# Substitutions in a minibinder against an ester cyclase

The target is an ester cyclase from Actinomycetes: MSGQIDAVRRMIRAYNTGVTDDVAEYIHPEYLNPAALEHMDVRGPESFAMAVTWLRMTFSEEARLEEVRIEERGDWVRAHLVLYGRHVGDLVGMAPTGRVFSGEQIHLIRFVDGRIRDHRDWPDYQGTYRQLGSPWPEPSGWRA

The starting design is an 86-residue minibinder: MEVEPHSKGDLAELIHALDIVIKQIELKGSLELVSRELMERLERAMRALPETGRHIRAVLEEGRNAEEIIDGLDQIYVRVLKAFRQ

In silico complex, binder last:
Amino acid sequence: MSGQIDAVRRMIRAYNTGVTDDVAEYIHPEYLNPAALEHMDVRGPESFAMAVTWLRMTFSEEARLEEVRIEERGDWVRAHLVLYGRHVGDLVGMAPTGRVFSGEQIHLIRFVDGRIRDHRDWPDYQGTYRQLGSPWPEPSGWRA
Amino acid sequence: MEVEPHSKGDLAELIHALDIVIKQIELKGSLELVSRELMERLERAMRALPETGRHIRAVLEEGRNAEEIIDGLDQIYVRVLKAFRQ
Repeated sequence: MSGQIDAVRRMIRAYNTGVTDDVAEYIHPEYLNPAALEHMDVRGPESFAMAVTWLRMTFSEEARLEEVRIEERGDWVRAHLVLYGRHVGDLVGMAPTGRVFSGEQIHLIRFVDGRIRDHRDWPDYQGTYRQLGSPWPEPSGWRA
Repeated sequence: MEVEPHSKGDLAELIHALDIVIKQIELKGSLELVSRELMERLERAMRALPETGRHIRAVLEEGRNAEEIIDGLDQIYVRVLKAFRQ
């Protein structure tokens, strides 16, 4: 098992358990996921720990990211995951519904100096909103 | 880059269209393999946000490989997502 894939699985475990006391072992000091910085101008292990907290506060402490497939390409790891959650916190302006949902996610993760530094992810926002009973907003002038 | 004046619906559609196209480029390894239907959806979303659309078009035309195109599209995706969250 490659050290990079093991580090990504440790990252997934942090999301699934909320345990973040050792994340500096695999999270680079300059770690950034640009989509997650809305609330904070913070980088590195602290930024990642905040993302773990956000996920668990929004989708419950029982939220789970499950591995479908993890692949390595040089310094990059691609992770195809499924998020299972219960909507218990504010989700981009949607008040909690209490509903369960699942959604596929793709993550691209780049390693620098043996640690996760660049992290990009693409959740299934439209599918999630649909499962939570709220329509995804329609564009101006849209005709379905 | 800041996103021009917009409706939440216009941002939401562009987020969805970018998400699908990025995933297809990543899965298939090249822009040319993304279906015509998905590219047409992206083009419609781009017309609703013409300044942002010009940046997207530049990425699609100037990217030399899938990695460059994904990186450029993702940078725009993040800005659109941040605007939507406000």

All structures and binding effects here are model predictions, not experimental findings.

## Binder positions 26 and 71

Would you expect E26Q, in helix 1, to loosen the binder's hold on the target? Yes, the predicted hold loosens. Glutamine keeps roughly the shape of Glu26 without its charge, but neither design can be placed reliably on the target, so contacts cannot explain the loss. The starting design remains the parent, the best design so far and the basis of the next variant.

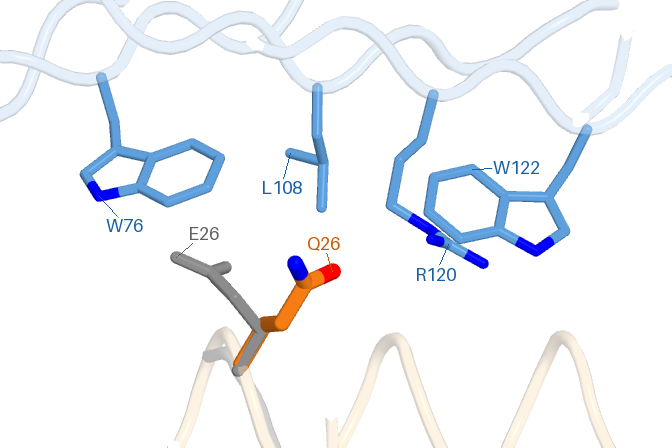
E26Q, with the old binder laid onto the new pose, shows the old side chain in gray, the new in orange, and target Trp76, Leu108, Arg120 and Trp122 in blue. These views use one predicted model apiece and draw its polar contacts as dashes; the text goes by what most predictions agree on, which may be fewer bonds.

After D71E, in helix 4, does the binder bind more or less avidly? More avidly, the model suggests. A defined pose now emerges, with Glu71 resting against target Arg120 in a salt bridge. The extra methylene probably helps the carboxylate reach the arginine. This variant becomes the parent.

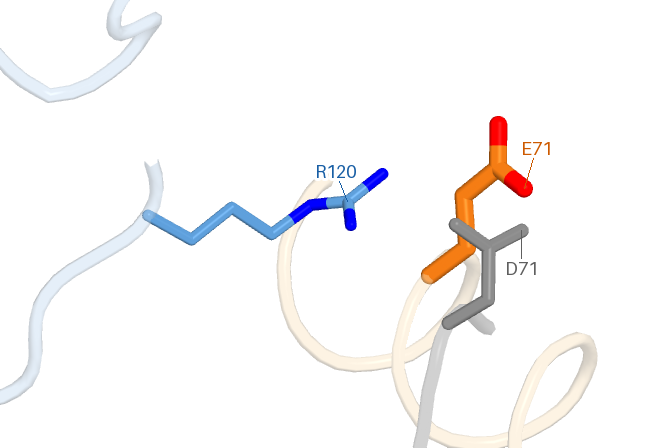
D71E is shown beside target Arg120.

## Helices 1 and 4 against the target

Is the H16E variant expected to keep, gain or lose binding? It is predicted to lose a great deal. His16, in binder helix 1, lies against target Gln126 and hydrogen-bonds to it, whereas glutamate leaves the pose uncertain. A carboxylate may be a poor replacement for a ring that can both pack and donate a hydrogen bond.

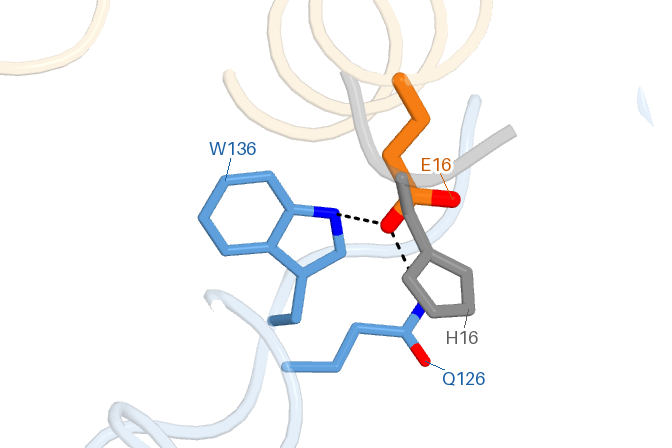
H16E is shown with target Gln126 and Trp136.

Where does the E71W variant stand relative to the parent? Far behind in predicted binding. Tryptophan cannot reproduce the salt bridge from Glu71 to target Arg120, and the binder no longer has a clear placement. Taken with aspartate, this suggests that both charge and reach matter here.

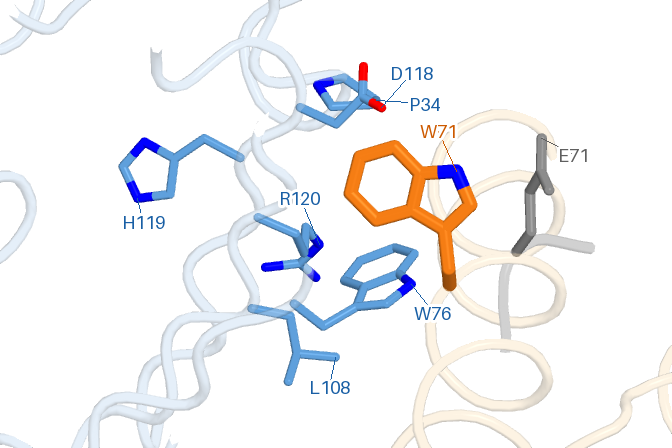
E71W is shown among target residues including Trp76, Leu108 and Arg120.

Does V78I cost us anything in binding? Yes, the computed loss is large. Val78, in binder helix 4, nestles against target Pro34 and Ala35, but isoleucine yields no dependable pose. There may be no room for another carbon.

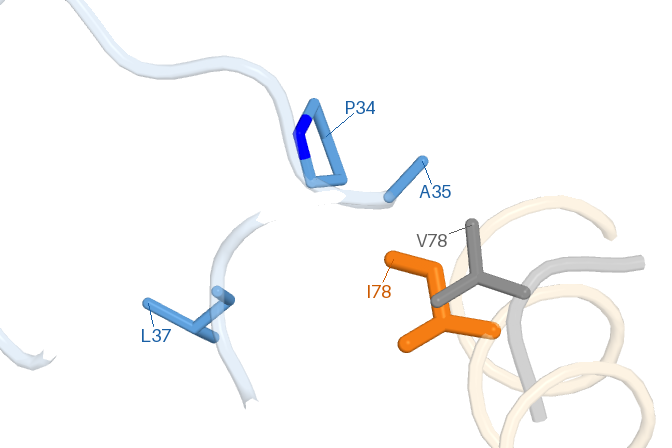
V78I is shown with target Pro34, Ala35 and Leu37.

How does E67I alter the way the binder recognises the target? Modelled recognition becomes much worse. Glu67, in binder helix 4, lies against target Trp76, and with isoleucine the docking is unresolved. A flexible, polar side chain may suit this spot better than a branched, hydrophobic one.

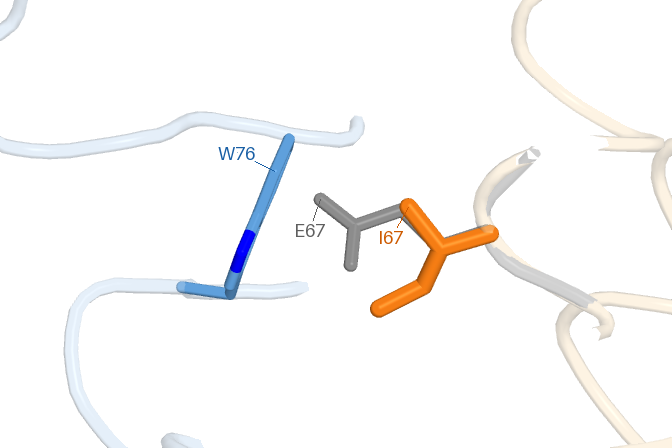
E67I is laid onto the parent's pose beside target Trp76.

Would you expect I70V to weaken the binder's grip? Yes, it weakens in the model. Ile70, in binder helix 4, touches target Trp122, while the valine variant cannot be positioned with confidence. Removing a carbon plausibly leaves the side chain short of the indole ring.

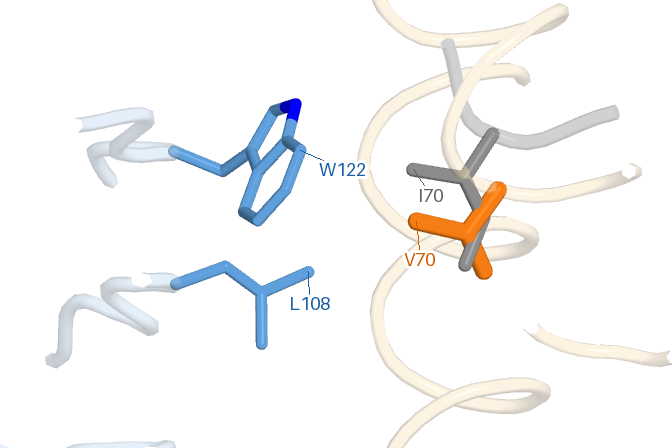
I70V is shown with target Leu108 and Trp122.

## Helix 1 near the target's 136–140 loop and Gln126

After G9A, is binding more or less avid? Much less avid, by prediction. Binder Gly9 only grazes target Pro137, Glu138 and Pro139, yet with alanine the pose becomes doubtful. Perhaps the absence of a side chain lets this loop lie close to the helix.

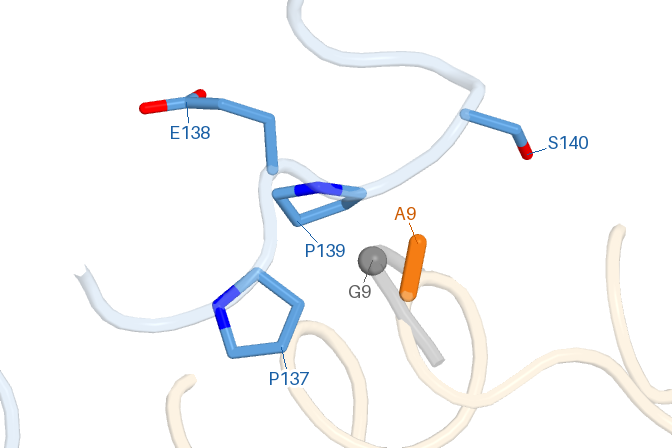
G9A is shown beside the target loop from Pro137 to Ser140.

Should we expect the G9L variant to keep, gain or lose binding? It loses heavily in the model. Leucine offers hydrophobic surface where glycine merely brushes the target's prolines, but no convincing complex results. As with alanine, crowding is a reasonable inference.

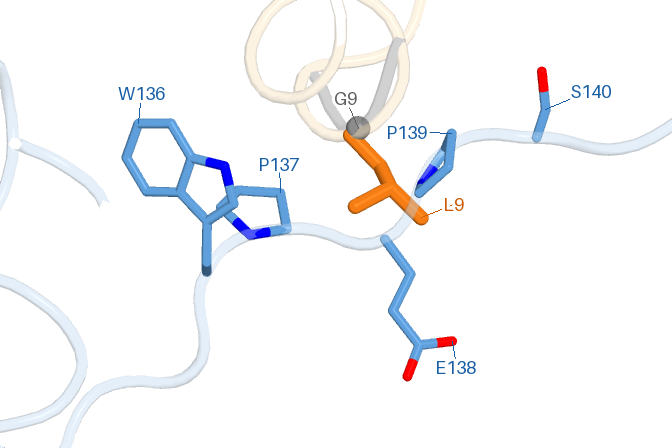
G9L is laid onto the parent's pose beside target Trp136 through Ser140.

Where does H16D place the binder relative to the parent? Well behind in computed binding. The histidine that packs and hydrogen-bonds with target Gln126 is gone, and no clear arrangement takes over. Acids of either length fare badly, which points to their charge or the missing ring more than to reach.

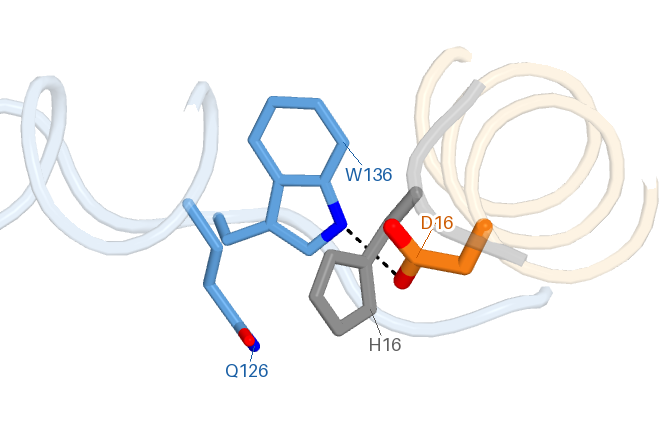
H16D is shown with target Gln126 and Trp136.

Is there a price in binding for G9H? Yes, a steep one is predicted. Glycine's light touch on the target loop gives way to an uncertain pose. Small, hydrophobic and polar replacements all lose, so the position seems to need glycine's size or its backbone freedom.

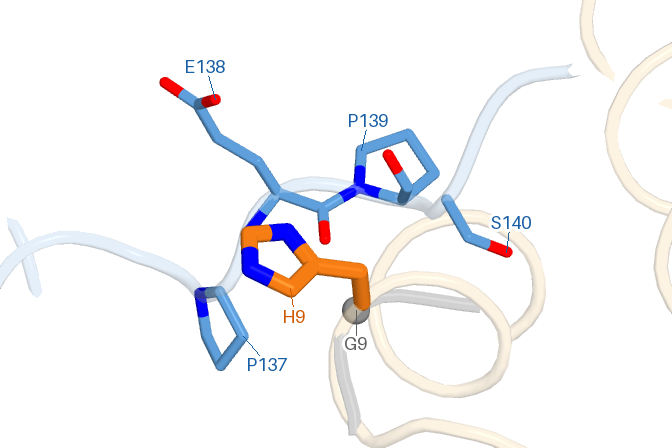
G9H is laid onto the parent's pose beside target Pro137 through Ser140.

## Helix 4 along target Arg120, Trp122 and Tyr125

What does D74N do to recognition of the target? Predicted recognition worsens sharply. Binder Asp74 sits against target Arg120 and Trp122, forming a salt bridge with the arginine and a hydrogen bond with the tryptophan. Asparagine could still hydrogen-bond but gives no reliable pose, suggesting that the charge matters.

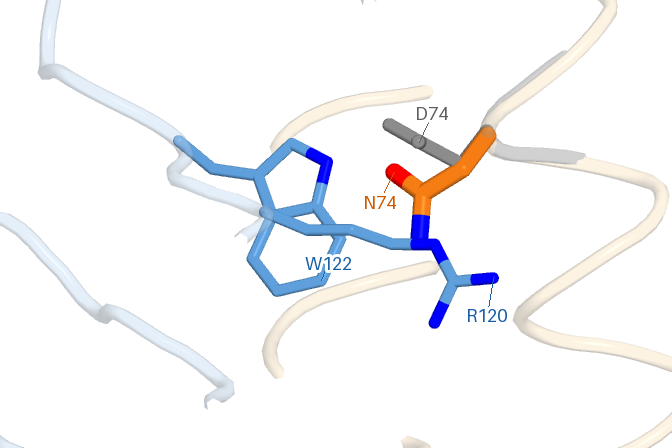
D74N is laid onto the parent's pose with target Arg120 and Trp122.

Would you expect Y77F to loosen the hold? Yes, the modelled hold loosens greatly. Binder Tyr77 leans on target Trp122, and without its hydroxyl the placement becomes unclear. Phenylalanine keeps the ring, so this contact does not explain the loss.

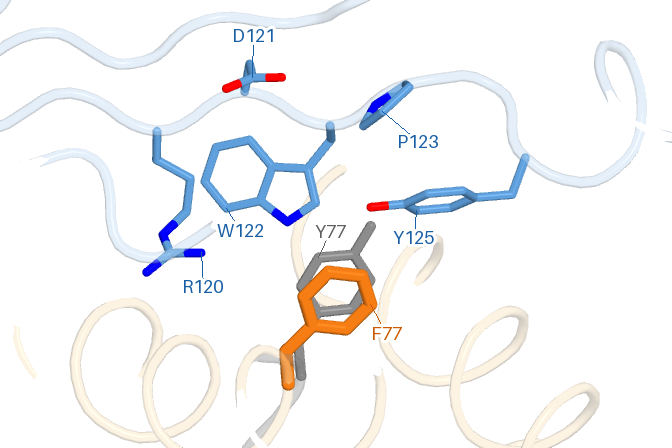
Y77F is shown with target residues including Trp122, Pro123 and Tyr125.

With D74L, does the binder bind more or less avidly? Far less avidly, the model says. Leucine can supply neither the salt bridge to target Arg120 nor the hydrogen bond to Trp122, and the complex is poorly defined. Branched shape alone apparently cannot replace the carboxylate.

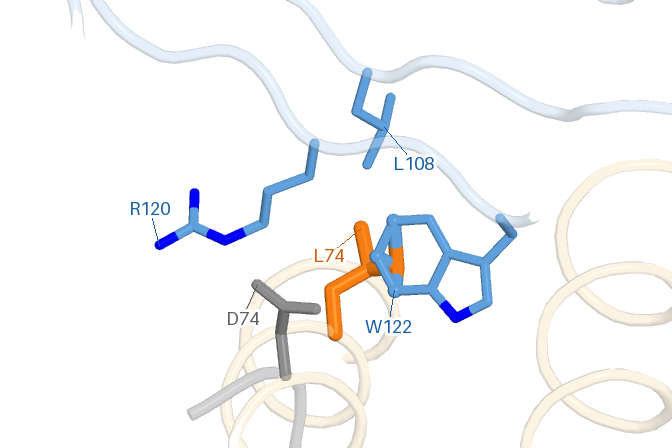
D74L is shown with target Leu108, Arg120 and Trp122.

Is the L81A variant likely to keep, gain or lose binding? A large loss is predicted. Binder Leu81 fits against target Leu37 and Tyr125, whereas alanine leaves the docking in doubt. A methyl group is probably too small to fill this hydrophobic space.

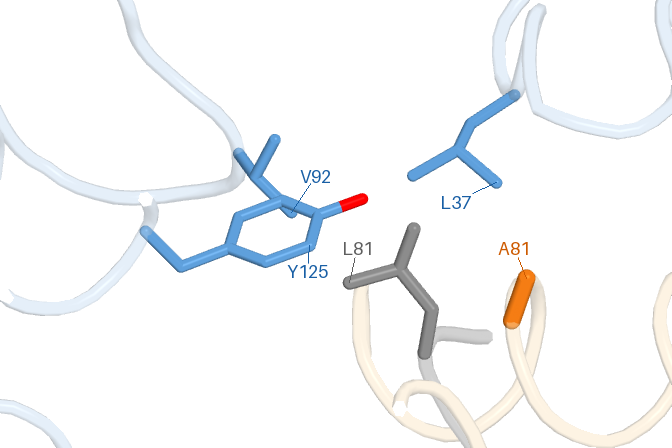
L81A is shown with target Leu37, Val92 and Tyr125.

## Along the face of helix 1

Where does the D19F variant stand against the parent? Ahead in predicted binding. Binder Asp19 scarcely meets target Trp122 and Pro123, while Phe19 packs against both and against Asp124. The ring likely covers surface that the short acid leaves unused.

Nearby, binder Lys23 gives up its packing on target Trp122 and its hydrogen bond to that residue's backbone, and forms a salt bridge with target Glu104. Binder Glu71 also stops packing against target Arg120. This variant, carrying D71E and D19F, becomes the parent.

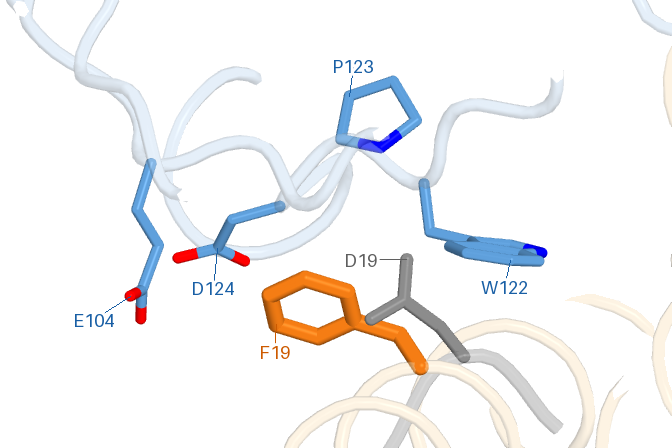
D19F is shown with target Glu104, Trp122, Pro123 and Asp124.

Does I15A cost us any binding? Yes, a great deal in the model. Binder Ile15 presses against target Trp136, and the alanine variant has no trustworthy pose. The broad indole presumably needs a larger hydrophobic partner.

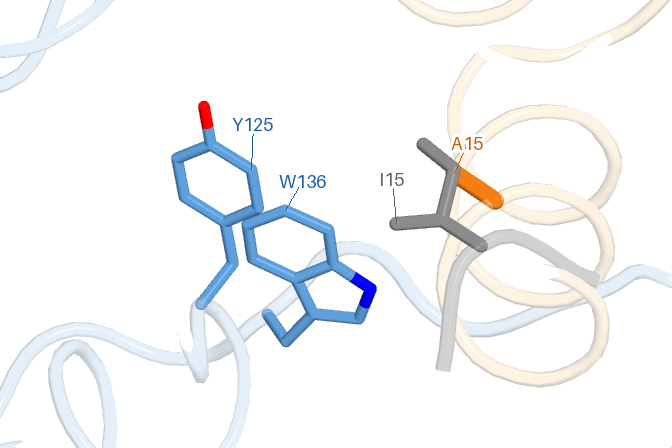
I15A is shown with target Tyr125 and Trp136.

How does K8N change recognition of the target? Computed recognition deteriorates badly. Binder Lys8 lies along target Pro137, but with asparagine the binder's position is uncertain. Lysine's long hydrocarbon stem may offer the proline a surface that a short amide cannot.

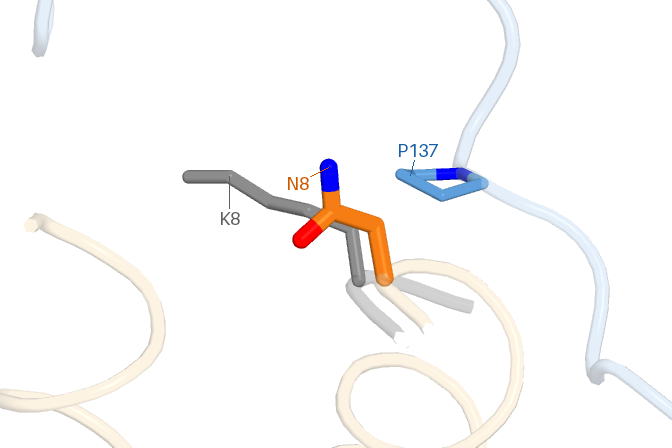
K8N is laid onto the parent's pose beside target Pro137.

Would you expect E26V to loosen the binder's hold? No, the predicted hold tightens greatly. Binder Glu26 packs against target Arg78 and forms a salt bridge with it. Val26 loses that bridge but keeps the packing, hydrogen-bonds to Arg78 through its own backbone, and also contacts target Ile106 and Trp122. Binder Leu27 now reaches Ile106 as well.

A compact hydrophobic side chain seems worth more here than the ion pair. Removing the charge is probably not enough, since E26Q loses ground, although on a different parent. E26V is kept.

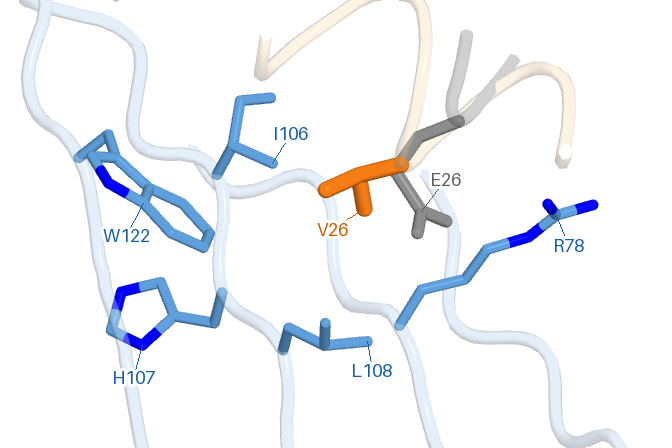
E26V is shown with target residues including Arg78, Ile106 and Trp122.

## The whole interface

The best design carries D71E, D19F and E26V, has a confidently modelled interface, and ranks far above the start in predicted binding: MEVEPHSKGDLAELIHALFIVIKQIVLKGSLELVSRELMERLERAMRALPETGRHIRAVLEEGRNAEEIIEGLDQIYVRVLKAFRQ

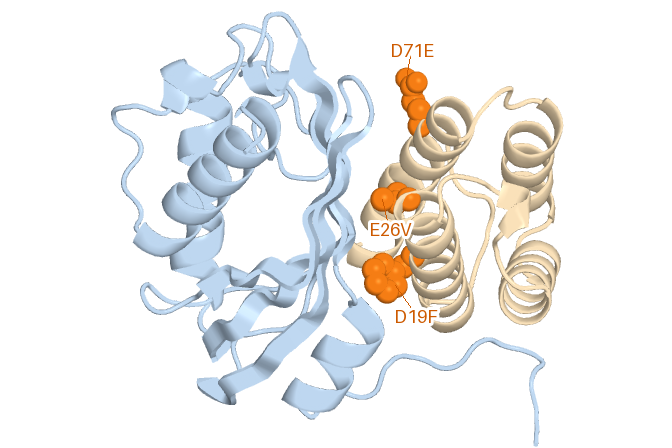
The final complex shows the target in pale blue and the binder in pale orange, with side chains that differ from the start as orange spheres.

What does this target want from a binder? The predictions favor hydrophobic and aromatic side chains around target Trp122, supplied by binder Phe19, Ile22, Val26, Ile70 and Tyr77, though no variant tests Ile22. They also favor substantial hydrophobic residues at binder positions 15 and 81, against target Trp136 and Tyr125 respectively.

Among polar residues, they favor binder Asp74 facing target Arg120, His16 beside target Gln126, and the long side chains of Lys8 and Glu67 against target Pro137 and Trp76. At binder position 71, glutamate outranks aspartate and tryptophan, although it is not among the final design's main contacts.

The predictions argue against adding a side chain at binder position 9, placing an acid at 16, neutralising 74, or trimming 15, 70 or 81. Even conservative substitutions deserve caution, since V78I and Y77F each bring a large predicted loss.